# Nanobody variants against a Shewanella RelE family toxin

Target, a type II toxin-antitoxin system RelE family toxin from Shewanella: MALSVNWSNSARRQLKAIDTKFKSAILADIDLLSNKQTTGLDICKMMKAKDTFRIRVGDYRIVFVYTRTEPKAIYIEAIGSRGDVYK

Starting nanobody (VHH), numbered sequentially along the chain: QVQLQESGGGLVQAGGSLRLSCAAAGRTDAIKALGWFRQAPGKEREFVGTMIWSSGSTYYADSVKGRFIISRDNAKNTVYLQMNSLKPEDTAVYYCAAEDRFARGSTDYQYWGQGTQVTVSS

Predicted starting complex, target first:
């Protein structure tokens, strides 16, 4: 059973700015995450934030919150490039 | 571990239509996305569009959006590229390609077909 996926306004804007090939790869990883098919995902827990995780996809990072208590859900907070130091 | 076979290429007049097929075999449970690339002579290979395997959602390069449609036969491991309103600049070798769901941290497509030629004459 798939988890619900919720998007911050910031994450939605960031996704729209990404070239379609890389956007599709990001969305494919989020789809796998929502189906709990995480074996192949490059997930890292963020130590300074409760229930906050990061998926690495190429040069991109997907920052999400996962609530393990009911109702279980995924909250996509931000999508950024490793090279976004120039922003 | 995933074998891809394209078919359906050929010669077509500008304004015409053509449908390419991609049959997937082997470890098809490893497919995260299955899509299409093309390469014209003297140019780099370019992304055309893809289907996310689990959801069926499709995404297209701007150059083909509205003209090309990716679909899938759910009874078979076959993906199609319906190409409409073809232009001479669509002339290329078209490749079917798949992303491996277990290639951690990658945006690369790991499995490739041999390609099929599409030629659009004016």
């Amino acid at each position: 059973m798939a988890l619900s996926v919720n998007w911050s306004n910031s994450a939605r804007r960031q996704l729209k700015a990404i070239d379609t090939k890389f956007k599709s790869a990001i969305l494919a990883d989020i789809d796998l995450l929502s189906n709990k098919q995480t074996t192949g995902l490059d997930i890292c827990k963020m130590m300074k934030a409760k229930d906050t995780f990061r998926i690495r996809v190429g040069d991109y990072r997907i920052v999400f919150v996962y609530t393990r208590t009911e109702p279980k859900a995924i909250y996509i907070e931000a999508i950024g490039s490793r090279g976004d130091v120039y922003k | 571990q995933v074998q891809l076979q394209e078919s359906g290429g050929g010669l077509v007049q500008a304004g015409g239509s053509l449908r390419l097929s991609c049959a997937a075999a082997g470890r098809t449970d490893a497919i995260k996305a299955l899509g299409w690339f093309r390469q014209a002579p003297g140019k780099e290979r370019e992304f055309v569009g893809t289907m996310i395997w689990s959801s069926g959602s499709t995404y297209y390069a701007d150059s083909v959006k509205g003209r090309f449609i990716i679909s899938r036969d759910n009874a078979k491991n076959t993906v199609y590229l319906q190409m409409n309103s073809l232009k001479p600049e669509d002339t290329a070798v078209y490749y079917c390609a798949a992303e491996d769901r277990f290639a951690r941290g990658s945006t690369d497509y790991q499995y490739w077909g041999q390609g099929t030629q599409v030629t659009v004459s004016s």

All structures and effects on binding described here were computed, not measured.

## A103->L/G105->L

The CDR3 edits A103->L/G105->L were predicted to be very harmful relative to the starting design. Binder A103 had only grazed target G40, while binder G105 had formed a backbone-to-backbone hydrogen bond with target G58. The variant could not be placed reliably on the toxin. Leucine may have crowded this close approach, although the two edits could not be judged separately.

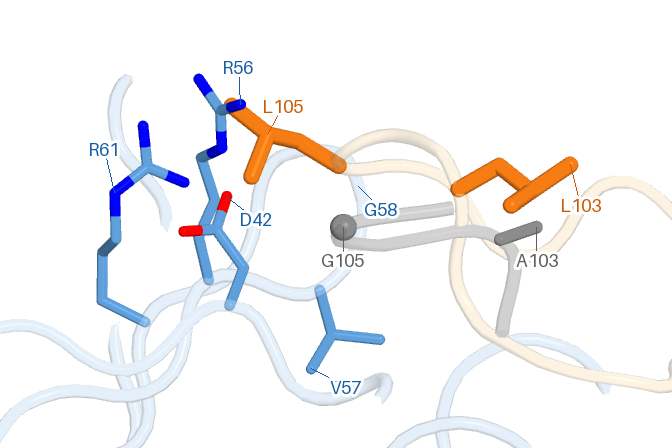
A103->L/G105->L laid onto the earlier pose near target D42, R56, V57, G58 and R61, with old side chains gray, new ones orange and target residues blue. Each close-up shows one of several predicted models, with close polar atoms joined by dashes; the discussion ignores those that don't recur across predictions.

## S106->G

Predicted binding was weaker with S106->G in CDR3. The serine had lightly touched target V57 and G58, and glycine kept only the marginal contact with V57. So small a change hardly explained the result; a second consecutive glycine may have made the loop too flexible.

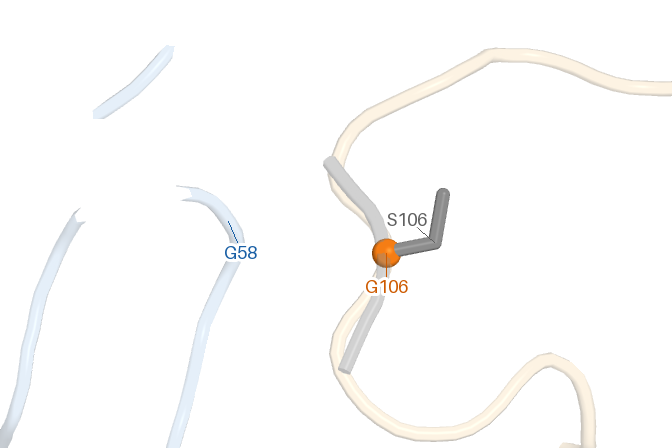
S106->G beside target G58.

## Y109->L

Y109->L, also in CDR3, greatly weakened predicted binding. The tyrosine had rested against target K21, and with leucine no dependable binding arrangement emerged. An aromatic ring offers a broad face to the long lysine side chain, which a shorter, branched residue probably could not reproduce.

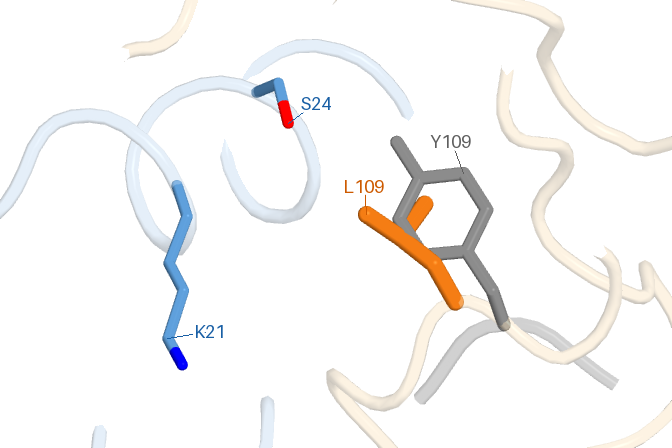
Y109->L with target K21 and S24.

## K32->I

In CDR1, K32->I was predicted to be severely harmful. The binder's lysine had lain along A28 and L32 of a target helix and ended in a salt bridge with target D29. Isoleucine offered hydrocarbon but no charge, and the modelled complex became uncertain, suggesting that the ion pair helped to anchor the nanobody.

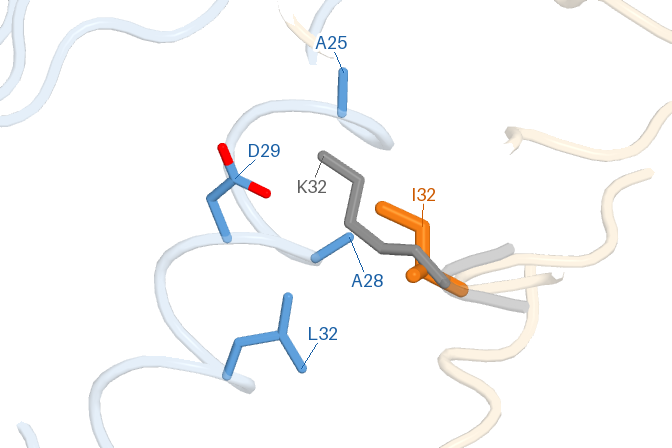
K32->I with target A25, A28, D29 and L32.

## F102->H

The CDR3 edit F102->H was predicted to be harmless, though no improvement. Phenylalanine had leaned on target T39, whereas histidine only brushed T39 and G40. Elsewhere, binder R101 gained a hydrogen bond to target Q37, and binder T107 a backbone hydrogen bond with target K21. These may have offset the looser packing. The starting design remained the current lead.

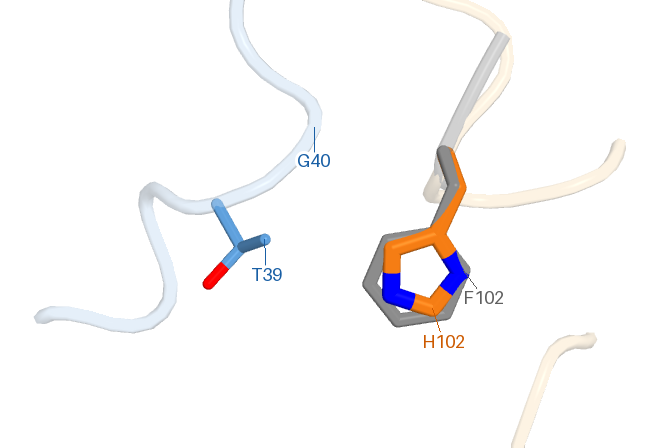
F102->H beside target T39 and G40.

## G105->R/S106->V

Predicted binding was far weaker for G105->R/S106->V. The original CDR3 pair had sat close to target V57 and G58, with the glycine backbone hydrogen-bonded to G58, but the variant had no well-defined position on the toxin. A long arginine and a branched valine may not have fitted there; either or both could have been responsible.

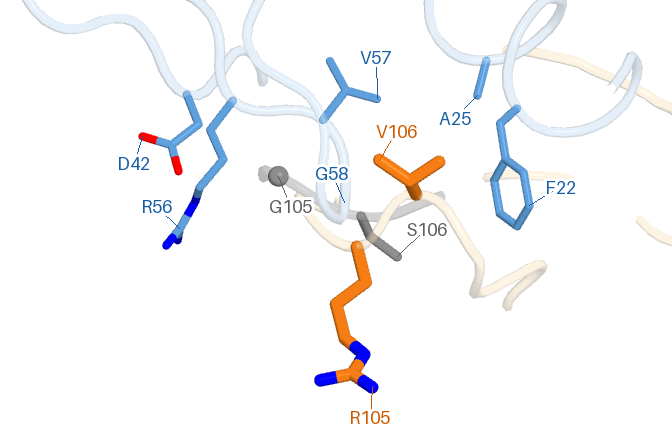
G105->R/S106->V laid onto the earlier pose near target F22, A25, D42, R56, V57 and G58.

## S55->E

S55->E in CDR2 was predicted to be harmful. Serine had made only glancing contact with target D31. Glutamate pressed more closely against that residue, bringing negative charges together, and the repulsion probably outweighed the added packing.

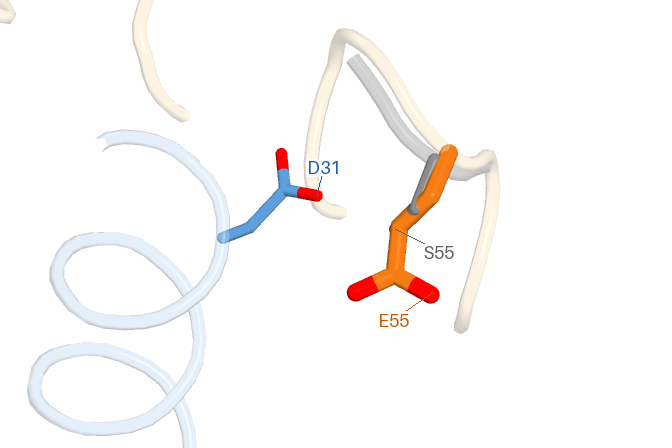
S55->E beside target D31.

## S54->R

The neighboring CDR2 edit S54->R strengthened predicted binding. Serine had hydrogen-bonded to target D31; arginine formed a salt bridge with it and lay against both D31 and N35. A long, positive side chain appeared to suit this acidic spot on the helix, even though binder R104 lost its hydrogen bond to the backbone of target L41. This variant became the current lead.

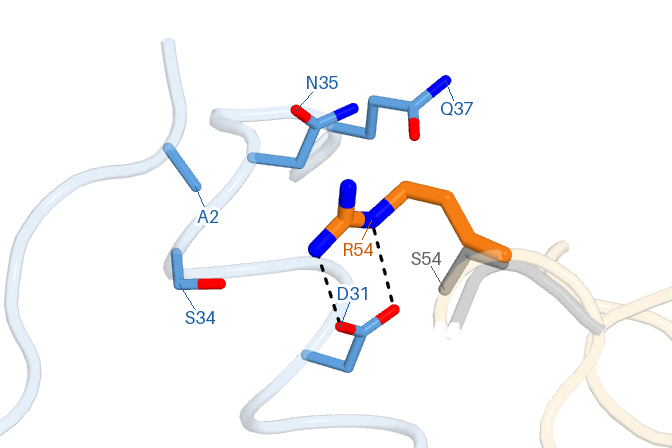
S54->R with target D31, S34, N35 and Q37.

## R104->H/G105->H

Against the new lead, R104->H/G105->H was predicted to be harmful. Binder H104 still contacted target D42 but lacked the arginine's salt bridge. It also took over the backbone hydrogen bond to target G58, leaving binder H105 only skimming target R56 and G58.

The changes spread beyond these positions. Binder K32 exchanged contact with target L32 for A25, and binder F37 lost target K21, while binder R54 and E99 gained hydrogen bonds to target N35 and S24, respectively. The lost ion pair and a shifted CDR3 were both plausible causes.

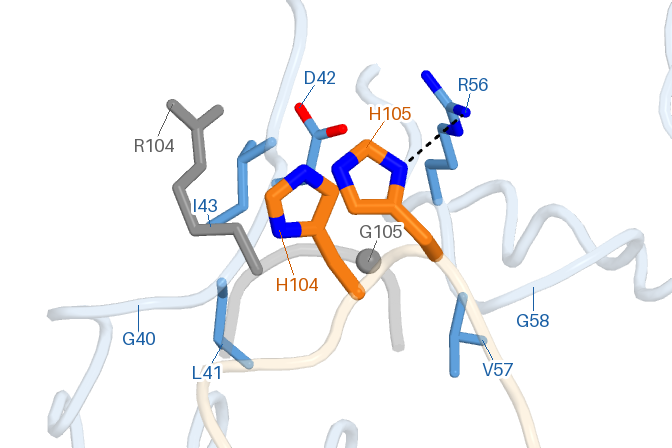
R104->H/G105->H with target G40, L41, D42, R56, V57 and G58.

## R101->K/T107->V

Predicted binding was stronger with the CDR3 edits R101->K/T107->V. At binder position 101, contact moved from target Q37 to L32. Valine at 107 kept the threonine's contacts with target F22, A25 and V57, extended them to G58 and added a backbone hydrogen bond with K21. Binder R104 also gained a backbone hydrogen bond with target G40.

Exchanging a hydroxyl for a methyl group plausibly suited the nonpolar patch around position 107, but neither edit was tested alone. Both were carried forward in the current lead.

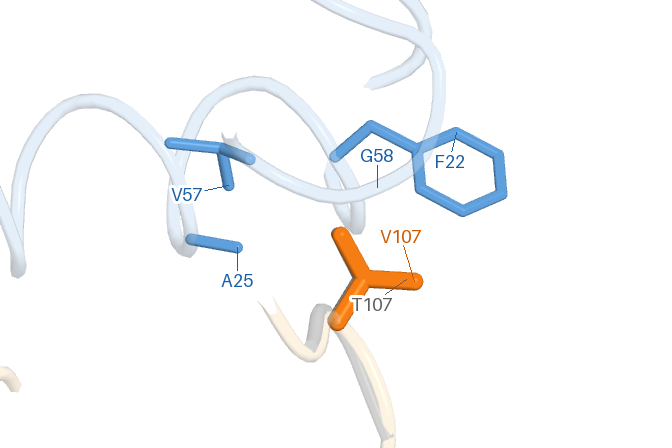
T107->V with target F22, A25, V57 and G58.

## K101->Y

K101->Y was predicted to be highly harmful. The flexible lysine had rested on target L32, whereas the tyrosine variant yielded no trustworthy model of the complex. Since arginine and lysine had both been accommodated, the site may have required a positive charge or a side chain slimmer than a rigid ring.

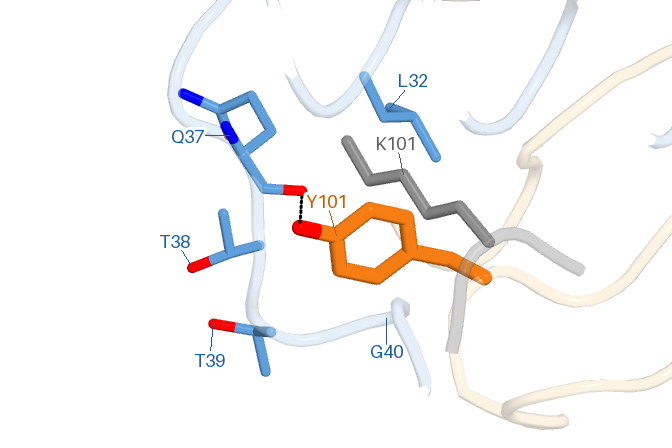
K101->Y with target L32, Q37, T38, T39 and G40.

## Y59->H

Predicted binding was essentially unchanged by Y59->H in CDR2. Tyrosine had covered target S24 and L27, and the smaller ring retained only S24. Binder V107 also lost its backbone hydrogen bond with target K21. Neither lost interaction seemed essential, and the current lead kept its tyrosine.

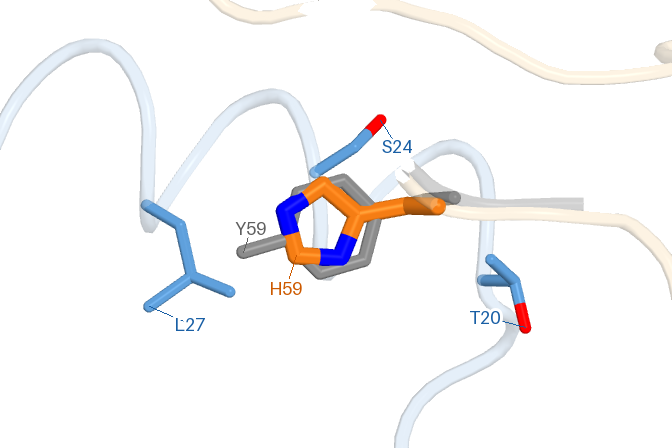
Y59->H with target T20, S24 and L27.

## G105->H

On its own, G105->H made predicted binding much weaker. The histidine preserved the backbone hydrogen bond with target G58, contacted target D42 and R56, and hydrogen-bonded to D42. However, binder R104 and V107 lost their backbone hydrogen bonds with target G40 and K21, respectively.

These contacts did not fully explain so large a penalty. Every variant replacing G105 had fared worse than its parent, suggesting that the loop relied on glycine's small size or backbone freedom.

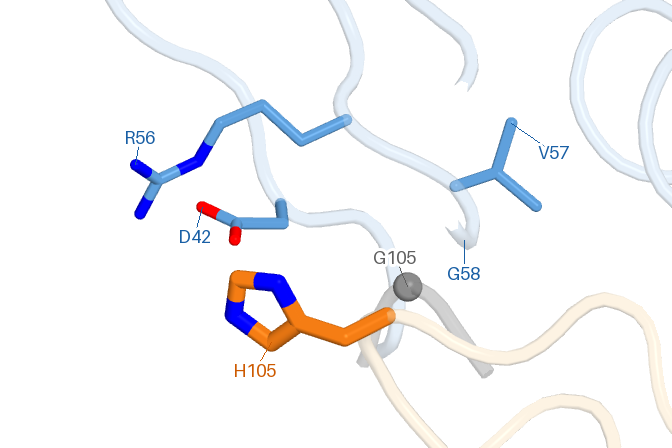
G105->H with target D42, R56, V57 and G58.

## A33->L

The CDR1 edit A33->L was predicted to be helpful. Alanine had made no consistent contact with the toxin, but leucine reached target A28, probably filling space beside that small nonpolar residue. Binder F102 also gained contact with target G40. The improvement came despite binder R54 losing its packing against target D31, and binder V107 losing both its contact with target A25 and its hydrogen bond with K21. The variant became the current lead.

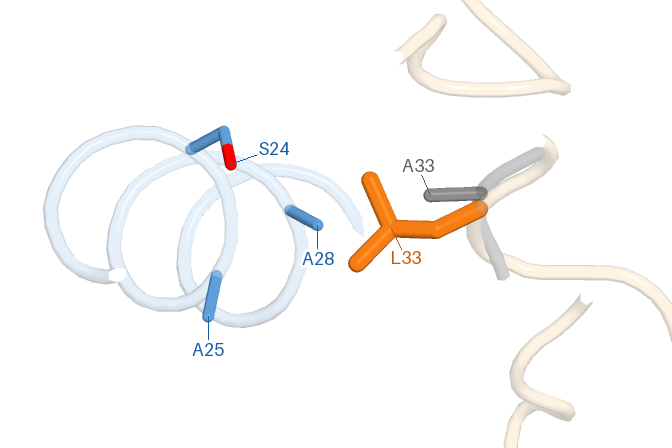
A33->L with target S24, A25 and A28.

## Y59->E

With Y59->E, predicted binding was weaker. Glutamate gave up the ring's contacts with target S24 and L27 and instead met target K23, forming a salt bridge. Binder T50 gained packing and a hydrogen bond with target S24, while binder F102 lost target G40. Given that histidine had been tolerated, a ring against S24 seemed more valuable here than the new ion pair.

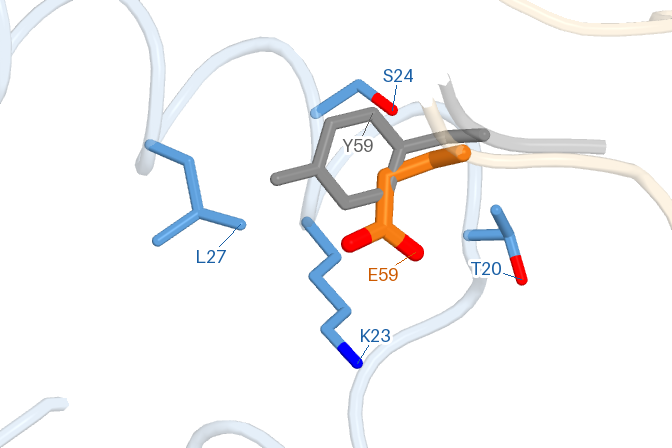
Y59->E with target T20, K23, S24 and L27.

## K32->M

K32->M was predicted to be very harmful, and the current lead was retained. Methionine resembles lysine in being long and unbranched, so it might have covered target A28 and L32, but it could not form the salt bridge with target D29. As with isoleucine, no reliable placement was found, pointing to the missing charge more than to shape.

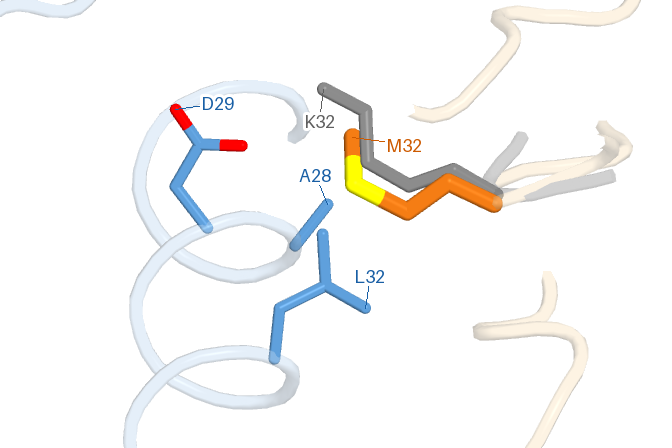
K32->M with target A28, D29 and L32.

## The final design

The best design combined A33->L/S54->R/R101->K/T107->V. Its predicted binding was far stronger than that of the starting nanobody, and its interface was modelled with confidence.

Final sequence: QVQLQESGGGLVQAGGSLRLSCAAAGRTDAIKLLGWFRQAPGKEREFVGTMIWRSGSTYYADSVKGRFIISRDNAKNTVYLQMNSLKPEDTAVYYCAAEDKFARGSVDYQYWGQGTQVTVSS

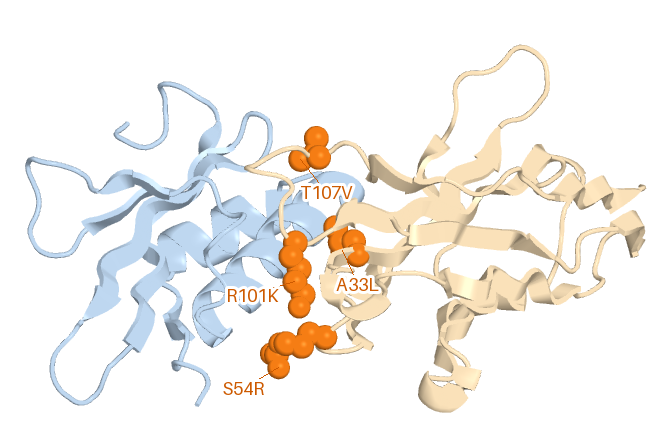
The final complex, with the target pale blue, the binder pale orange and side chains that differ from the start shown as orange spheres.

## What the predictions favor for this target

The predictions favored positive charge opposite the acidic residues of the target helix, with binder K32 paired to target D29 and binder R54 to target D31. Nonpolar packing accompanied these ion pairs: binder L33 and I52 met target A28, and binder K101 met target L32. A ring, either tyrosine or histidine, suited binder position 59 opposite target S24. Framework residues F37 and F47 of the binder lay against target K21, although neither they nor I52 were varied.

In CDR3, the favored arrangement kept binder G105 hydrogen-bonded to the backbone of target G58, with binder F102 and R104 along the target's T39–L41 loop. Binder V107 occupied the nonpolar patch at target F22 and V57, though its benefit was seen only together with K101. Tyrosine was preferred over leucine at binder position 109, even though its initial contact with target K21 was not evident in the final model.

The changes to avoid in the binder were an uncharged residue at 32, glutamate at 55 or 59, tyrosine at 101, a bulky side chain at 105 and glycine at 106. New contacts alone did not ensure stronger predicted binding, particularly when they brought like charges together or appeared to disturb the CDR3 backbone.